The target, annotated as an alanine racemase from Gammaproteobacteria and possibly just one domain of it: MAGIATEDSICSGHDGFPPRKAVEGDASFIINGIPAHVDGMAWDFHSKPDNPPHNGVGIGEGSFFINGKPACLIGSPVSCGSVIATGDESFNIAG

The starting antibody Fv, numbered sequentially along each chain: VH: QVQLKESGPGLVAPSQSLSITCTVSGFSLTDNNVSWIRQPPGKGLEWLGVIWFAGDSEYNSAFLSRLSISKDNSKSQVFLKMNSLQTDDTAIYYCVRDQRRRLDVWGAGTTVTVSS VL: DVLMTQTPLSLPVSLGDQASISCRSSQSLQYSDGNYSLEWYLQKPGQSPQLLIYKASNRFSGVPDRFSGSGSGTDFTLKINRVEAEDLGLYYCFQNLYLPPTFGGGTKLEIK

Computed backbone of the complex, before any changes:
């Protein structure tokens, strides 16, 4: 069981790159006033000294779909190497 | 009632440092980013940098050597410091909430004049 | 840095006219999901800028439907269907896909 990711979710960061927020959500599926974050949706860019900035997309791999795309959850990967660290724990996806 | 309010010195002599405080209300700096933007008289908008919710900062490379941005989350304050001011640093300085790659709420701005 | 070129620099209109403002970027603003990271801001006389359009075509909350954004790749347009007095001021396009984020040079919408 893991809570659903939203457009206000925060990632863990990776390899010394600081945490960032999601920048997208699906406005047709709102949890506590915040759109859900699904597979392929963008995250803000991050950087560290001597490294170019980059960003990633959430990777939804579960069985719960919103408009044909799997939802991202707390613990889901971000394509840059981060994991999704926060979300809405009142909406949980069971296996 | 999301608000940002800049407080700066008004007049600064050349070669001196600029310090501006942005006080925010209606949102938390632990959940939100704040960007700094300036507008020289009769000119367009120029992005200076951002402080991310995580506490790290990113700067426009044109200002990297003389600009620093910091914050105090508990006081809801963001600080801009710029060294080695010249007359072409005269501008209105804005702090702006930067969320989801959007500059959605702007402060009223504070005018800084660099003059002898 | 991504160069944002706005035309025209000054756009004189009569009230009720349709207005069209162009913005071109030196690089594609298309994100991997097909959306465009381009915004439009209005600075009314004596005021701070305010967000009008995000992702090239989405109106921000409270923005009248006479404003519309369009475009793709490197070429973007803001249209005002029937200009009202409150629409007068400086218009800026803005990209926030590449660091540093950059503004266009501005377009002054003013009475003919």
């Amino acid at each position: 069981m893991a809570g659903i990711a939203t457009e206000d979710s925060i990632c863990s960061g990776h390899d010394g790159f600081p945490p960032r927020k999601a920048v997208e959500g699906d406005a047709s599926f709102i949890i506590n006033g915040i759109p859900a974050h699904v597979d392929g949706m963008a995250w803000d860019f991050h950087s560290k000294p001597d490294n170019p900035p980059h960003n990633g997309v959430g990777i939804g791999e579960g069985s719960f779909f919103i408009n044909g795309k799997p939802a991202c959850l707390i613990g889901s990967p971000v394509s840059c190497g981060s994991v999704i660290a926060t979300g809405d724990e009142s909406f949980n996806i069971a296996g | 009632q999301v608000q940002l309010k800049e407080s700066g010195p008004g007049l600064v002599a050349p070669s001196q440092s600029l310090s501006i405080t942005c006080t925010v209300s209606g949102f938390s700096l632990t959940d939100n980013n704040v960007s700094w933007i300036r507008q020289p008289p009769g000119k367009g908008l120029e992005w200076l940098g951002v402080i991310w919710f995580a506490g790290d900062s990113e700067y426009n490379s044109a200002f990297l050597s003389r600009l620093s941005i910091s914050k105090d989350n508990s006081k809801s304050q963001v600080f801009l410091k710029m060294n080695s001011l010249q007359t072409d640093d005269t501008a209105i300085y804005y702090c702006v909430r930067d969320q989801r790659r959007r500059l959605d709420v702007w402060g009223a701005g504070t005018t800084v004049t660099v003059s002898s | 840095d991504v160069l944002m070129t706005q035309t025209p620099l000054s756009l004189p209109v009569s009230l009720g006219d349709q207005a069209s403002i162009s913005c071109r970027s030196s690089q594609s603003l298309q994100y991997s999901d097909g959306n465009y990271s381009l915004e439009w801001y209005l600075q009314k006389p004596g005021q701070s800028p305010q967000l009008l359009i995000y992702k090239a075509s989405n109106r921000f909350s409270g923005v009248p439907d006479r404003f519309s954004g369009s475009g793709s790749g490197t070429d973007f347009t803001l249209k005002i269907n029937r200009v009202e007095a409150e629409d007068l001021g400086l218009y800026y396009c803005f990209q926030n896909l590449y660091l540093p984020p950059t503004f266009g040079g501005g377009t002054k919408l003013e009475i003919k």

The site is mostly loops, including target Glu7, Asp8, Ile10, Pro18 to Glu24, Asp44, Phe45, Ser47, Pro53 and Asn55, with strand residues such as Ala42, Trp43 and Gly56. All structures and binding effects here are computed predictions, not measurements. Each step is compared with the baseline, the best design so far.

What does light-chain p.Leu97Val do, where the CDR-L3 leucine only grazes target Phe45? The modelled interaction gets stronger, and the mutation is kept. Valine makes no steady contact, but light-chain Tyr31 now packs on target Phe45 and light-chain Ser32 hydrogen-bonds to target Asn55. A smaller side chain may let these neighbours settle.

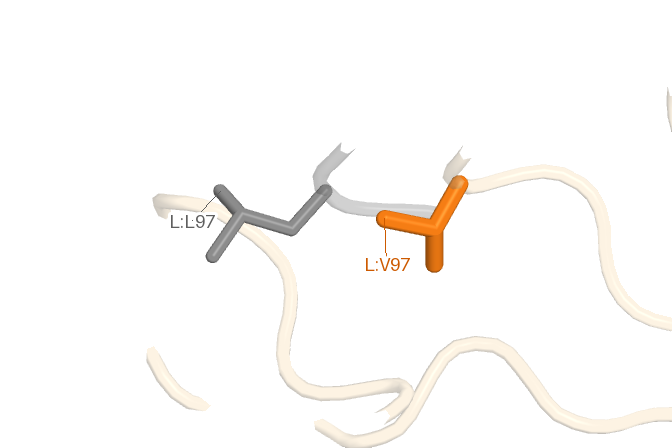
Light-chain p.Leu97Val, with the old side chain gray and the new orange; target residues, blue in these close-ups, are too distant to appear here. The close-ups each come from a single predicted structure, whose polar contacts are dashed; the text follows the consensus of the predictions, so the two can differ.

What about light-chain p.Asp33Glu together with p.Asn96Asp? Asp33 in CDR-L1 rests against target Glu24, while Asn96 in CDR-L3 has no lasting contact. The predicted loss is large, leaving no reliable pose. A longer acid beside target Glu24 might increase repulsion, but neither mutation can be blamed alone.

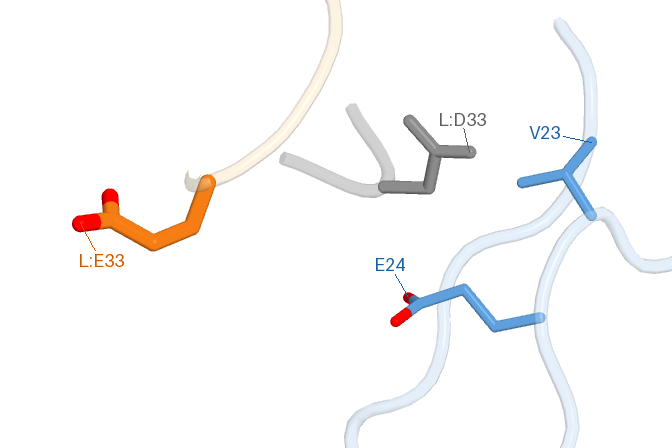
Light-chain p.Asp33Glu, overlaid on the earlier pose, with target Val23 and Glu24.

How does heavy-chain p.Asp31Trp fare in CDR-H1, where the aspartate makes a backbone hydrogen bond to target Lys21? The modelled interaction gets much weaker, and the antibody cannot be placed confidently. A backbone bond need not depend on the side chain, so tryptophan's bulk or the lost charge is the likelier cause.

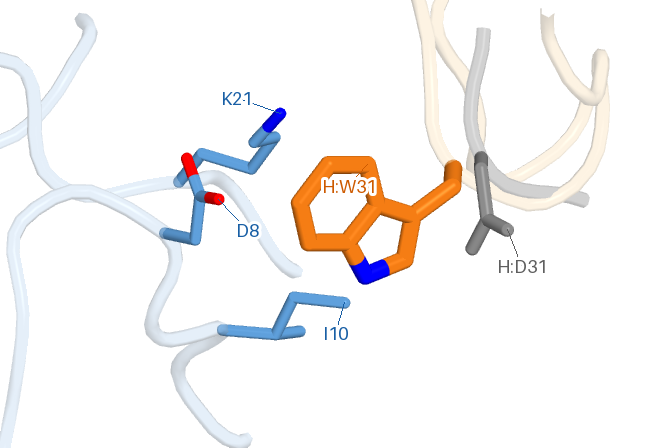
Heavy-chain p.Asp31Trp with target Asp8, Ile10 and Lys21.

Light-chain Ser32 in CDR-L1 hydrogen-bonds to target Asn55, so what follows from p.Ser32Asp? A predicted loss. Aspartate only brushes that asparagine, and light-chain Asp33 stops packing on target Glu24. The small, neutral hydroxyl seems the better partner.

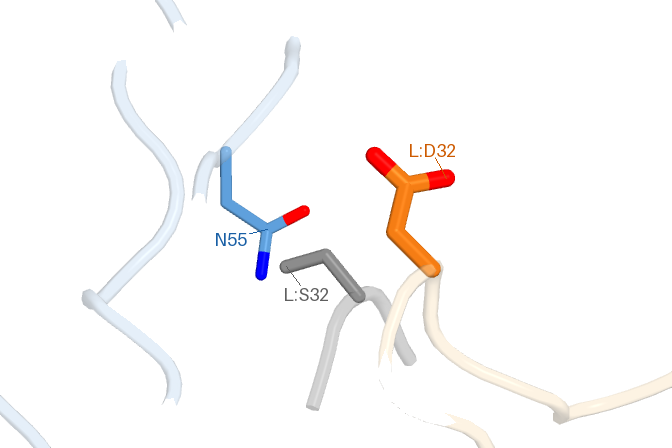
Light-chain p.Ser32Asp with target Asn55, the old binder overlaid on the new pose.

What happens with heavy-chain p.Phe53Val, in CDR-H2, where the ring lies against target Ile10, Pro19, Arg20 and Lys21? The predicted loss is severe, and no dependable pose emerges. Valine is hydrophobic too, but probably too short to cover this patch.

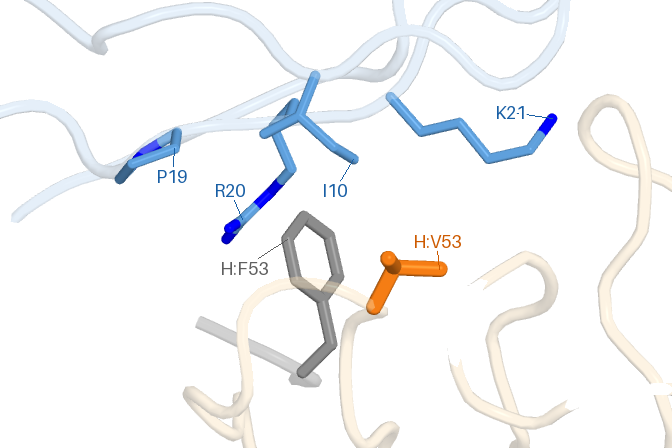
Heavy-chain p.Phe53Val with target Ile10, Pro19, Arg20 and Lys21.

And heavy-chain p.Glu58Tyr, replacing a CDR-H2 glutamate that forms a salt bridge with target Arg20 and a hydrogen bond with target Ser47? The modelled interaction gets stronger, giving a new baseline. Tyrosine only skims target Ser47 and Pro53, but heavy-chain Trp52 gains a hydrogen bond to target Asp44, and light-chain Leu99 packs on target Phe45. A better fit nearby may outweigh the lost polar bonds.

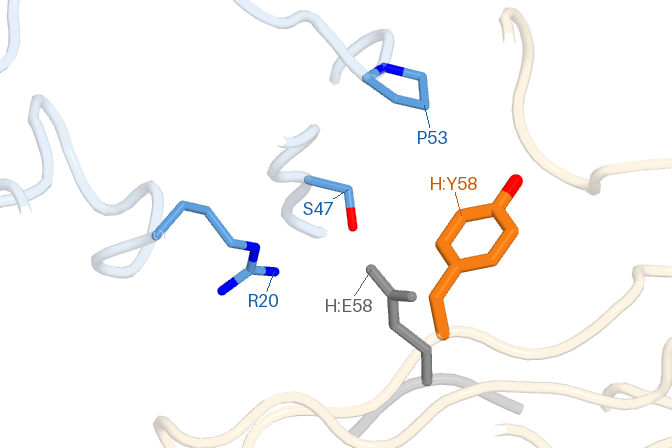
Heavy-chain p.Glu58Tyr with target Arg20, Ser47 and Pro53.

Does light-chain p.Asn35Ser matter, when this CDR-L1 asparagine hardly touches target Glu24? It brings a predicted loss. Serine has no steady target contact, but so small a change in contacts leaves the result largely unexplained.

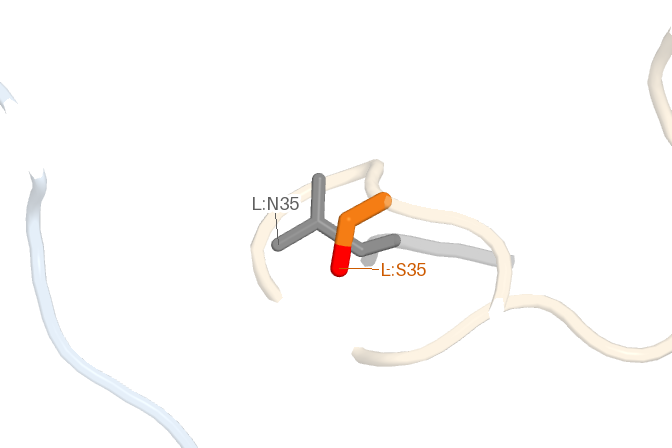
Light-chain p.Asn35Ser, the old binder overlaid on the new pose, with no target residue near enough to draw.

What does heavy-chain p.Asp31Trp do on the present baseline, where the aspartate still has its backbone bond to target Lys21? Again the modelled interaction gets far weaker, with no trustworthy pose. The mismatch apparently persists whether heavy-chain position 58 holds glutamate or tyrosine.

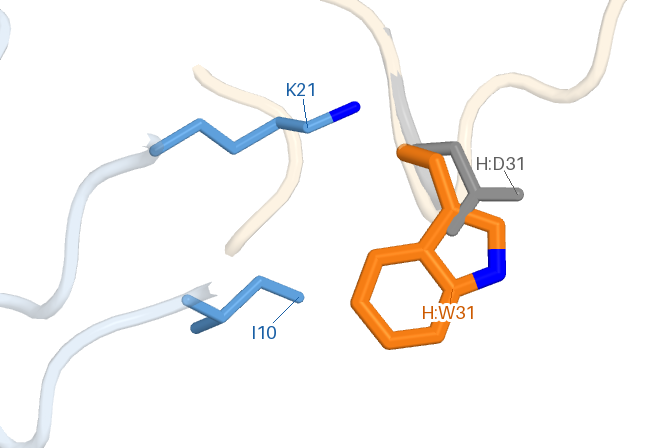
Heavy-chain p.Asp31Trp, overlaid on the earlier pose, with target Ile10 and Lys21.

What of light-chain p.Ser32Arg, now that the serine hydrogen-bonds to both target Asn55 and the backbone of target Gly56? The result is a predicted loss. Arginine packs on Asn55 and bonds to its backbone, but the Gly56 bond goes. With either charge faring worse, this spot seems to suit a compact, neutral residue.

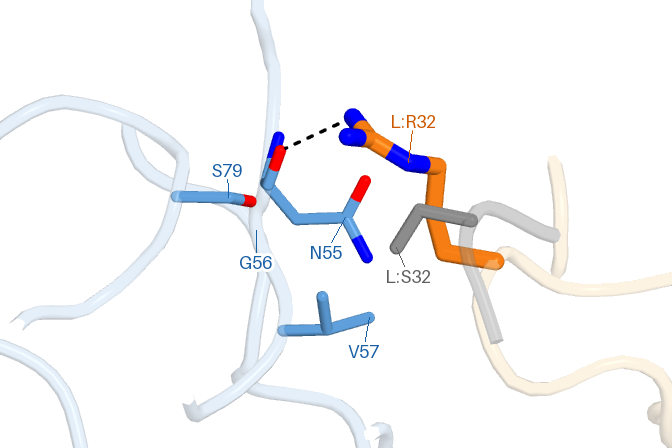
Light-chain p.Ser32Arg with target Asn55, Gly56, Val57 and Ser79.

Light-chain Tyr31 in CDR-L1 packs on target Ala42, Phe45 and Asn55 and hydrogen-bonds to the target's Trp43 backbone, so where does p.Tyr31Thr lead? The modelled interaction gets weaker. Threonine bonds to target Glu24 instead, while light-chain Lys55 loses its salt bridge to that residue. The new bond probably cannot replace the ring's broad packing.

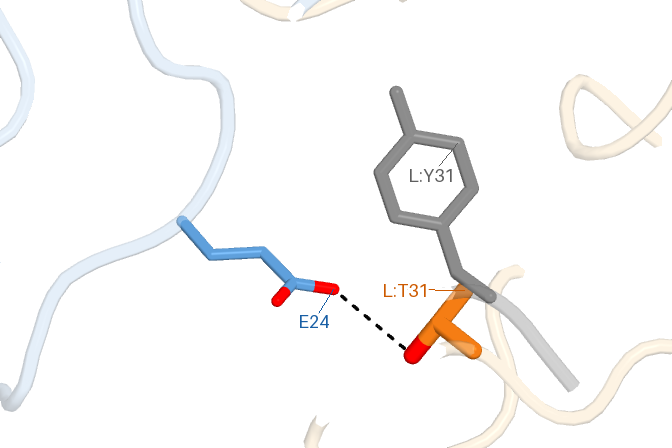
Light-chain p.Tyr31Thr with target Glu24, the old binder overlaid on the new pose.

What comes of light-chain p.Val97Ala, where valine now just brushes target Phe45? A predicted gain, and alanine joins the baseline. Its own contact is equally faint, but heavy-chain Trp52 gains packing on target Phe45. Once more, shrinking this residue seems to help other side chains fit.

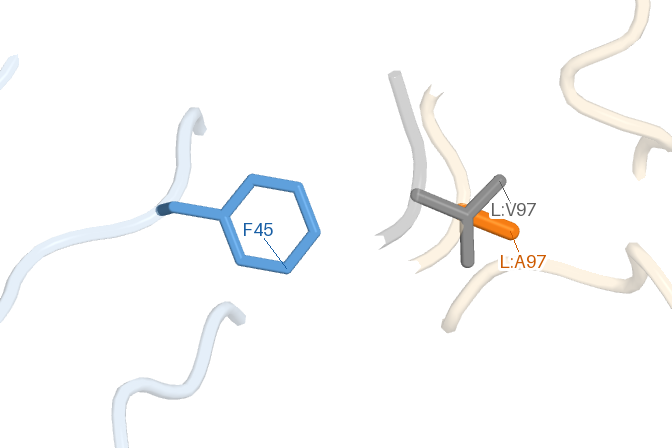
Light-chain p.Val97Ala with target Phe45.

How about heavy-chain p.Ala54Val with p.Gln99Ala? Ala54 in CDR-H2 lightly touches target Pro18, Pro19 and Arg20, and Gln99 in CDR-H3 grazes target Lys21. The modelled interaction gets stronger, and both are carried forward. Val54 keeps the light touch, Ala99 has no steady contact, and heavy-chain Phe53 stops packing on target Pro19. Heavy-chain Arg100 gains a hydrogen bond to the target's Ala22 backbone, which may explain the result, though neither mutation can be credited separately.

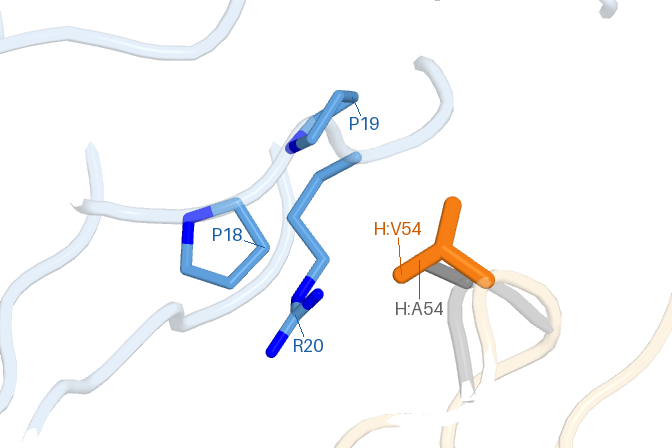
Heavy-chain p.Ala54Val with target Pro18, Pro19 and Arg20.

What if light-chain p.Tyr31Leu accompanies p.Ala97Val? The tyrosine still contacts target Ala42, Trp43, Phe45 and Asn55, and the alanine skims target Phe45. A large predicted loss follows. Leu31 merely brushes target Glu24, while Val97 stays faintly in touch with target Phe45. Losing the ring probably hurts, but valine already trailed alanine, so both may contribute.

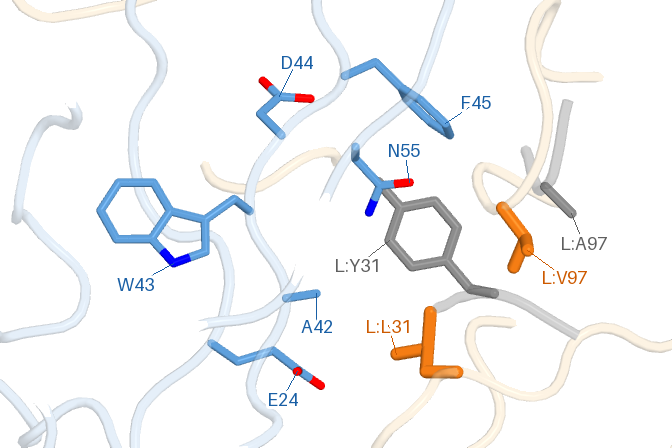
Light-chain p.Tyr31Leu and p.Ala97Val with target Glu24, Ala42, Trp43, Asp44, Phe45 and Asn55.

What does light-chain p.Leu99Tyr bring to CDR-L3, where leucine sits against target Phe45 and Pro53? The modelled interaction weakens. Tyrosine keeps both contacts, but heavy-chain Trp52 loses its packing on target Phe45, and heavy-chain Arg100 its bond to target Ala22. The larger ring may crowd the interface.

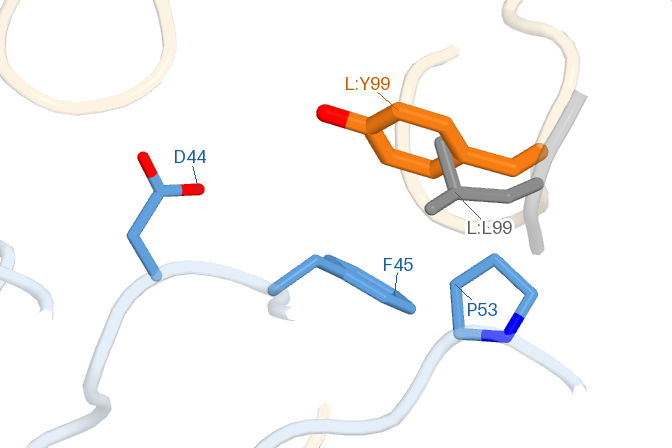
Light-chain p.Leu99Tyr with target Asp44, Phe45 and Pro53.

And heavy-chain p.Tyr58Trp, with the tyrosine now packed on target Ser47 and Pro53? This is a predicted loss. Tryptophan retains only Pro53, and heavy-chain Arg100 gives up its bonds to the target's Glu7 and Ala22 backbones. The double ring perhaps shifts the pose where a single ring fits.

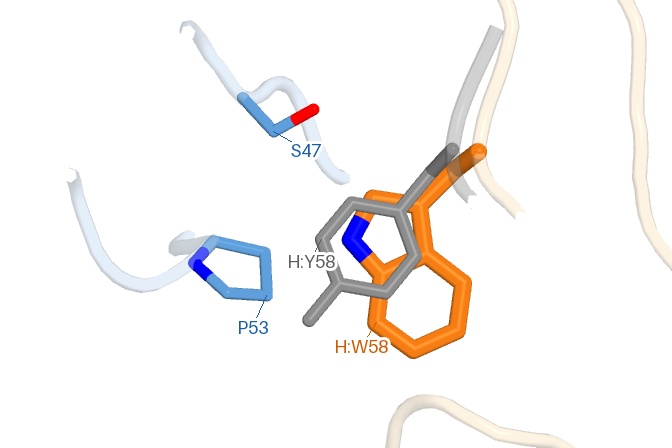
Heavy-chain p.Tyr58Trp with target Ser47 and Pro53.

The best design carries heavy-chain p.Ala54Val, p.Glu58Tyr and p.Gln99Ala, plus light-chain p.Leu97Ala. Its interface is confidently modelled, with a large predicted gain over the start.

Its sequence: VH: QVQLKESGPGLVAPSQSLSITCTVSGFSLTDNNVSWIRQPPGKGLEWLGVIWFVGDSYYNSAFLSRLSISKDNSKSQVFLKMNSLQTDDTAIYYCVRDARRRLDVWGAGTTVTVSS VL: DVLMTQTPLSLPVSLGDQASISCRSSQSLQYSDGNYSLEWYLQKPGQSPQLLIYKASNRFSGVPDRFSGSGSGTDFTLKINRVEAEDLGLYYCFQNAYLPPTFGGGTKLEIK

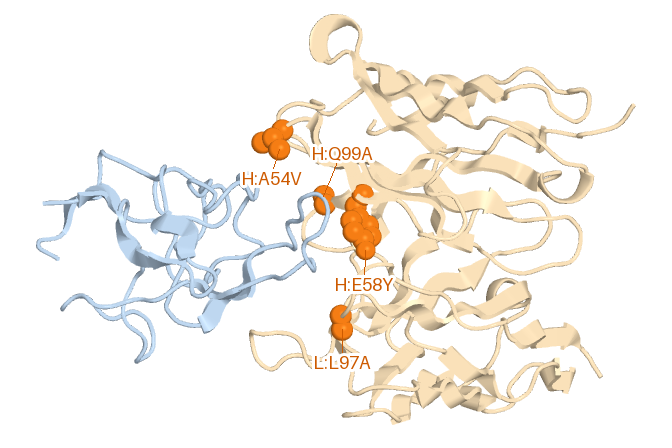
The final complex, target pale blue and antibody pale orange, with side chains that differ from the start as orange spheres.

So what does this target want? The predictions favor aromatic rings at heavy-chain Phe53, against target Ile10, Arg20 and Lys21, and at light-chain Tyr31, against target Ala42, Phe45 and Asn55. Heavy-chain Tyr58 and light-chain Leu99 suit the surface around target Pro53. Light-chain position 97 does best small, and position 32 as a serine bonding to target Asn55.

Other contacts were never varied but support the modelled interface. Heavy-chain Trp52 packs on target Arg20 and Phe45. Salt bridges join heavy-chain Asp56 to target Arg20, heavy-chain Arg100 to target Glu7 and Asp8, heavy-chain Arg101 to target Asp44, and light-chain Lys55 to target Glu24.

The predictions argue against removing the rings at heavy-chain 53 and light-chain 31, placing tryptophan at heavy-chain 31 or 58, charging light-chain 32, shortening light-chain Asn35 or enlarging light-chain Leu99.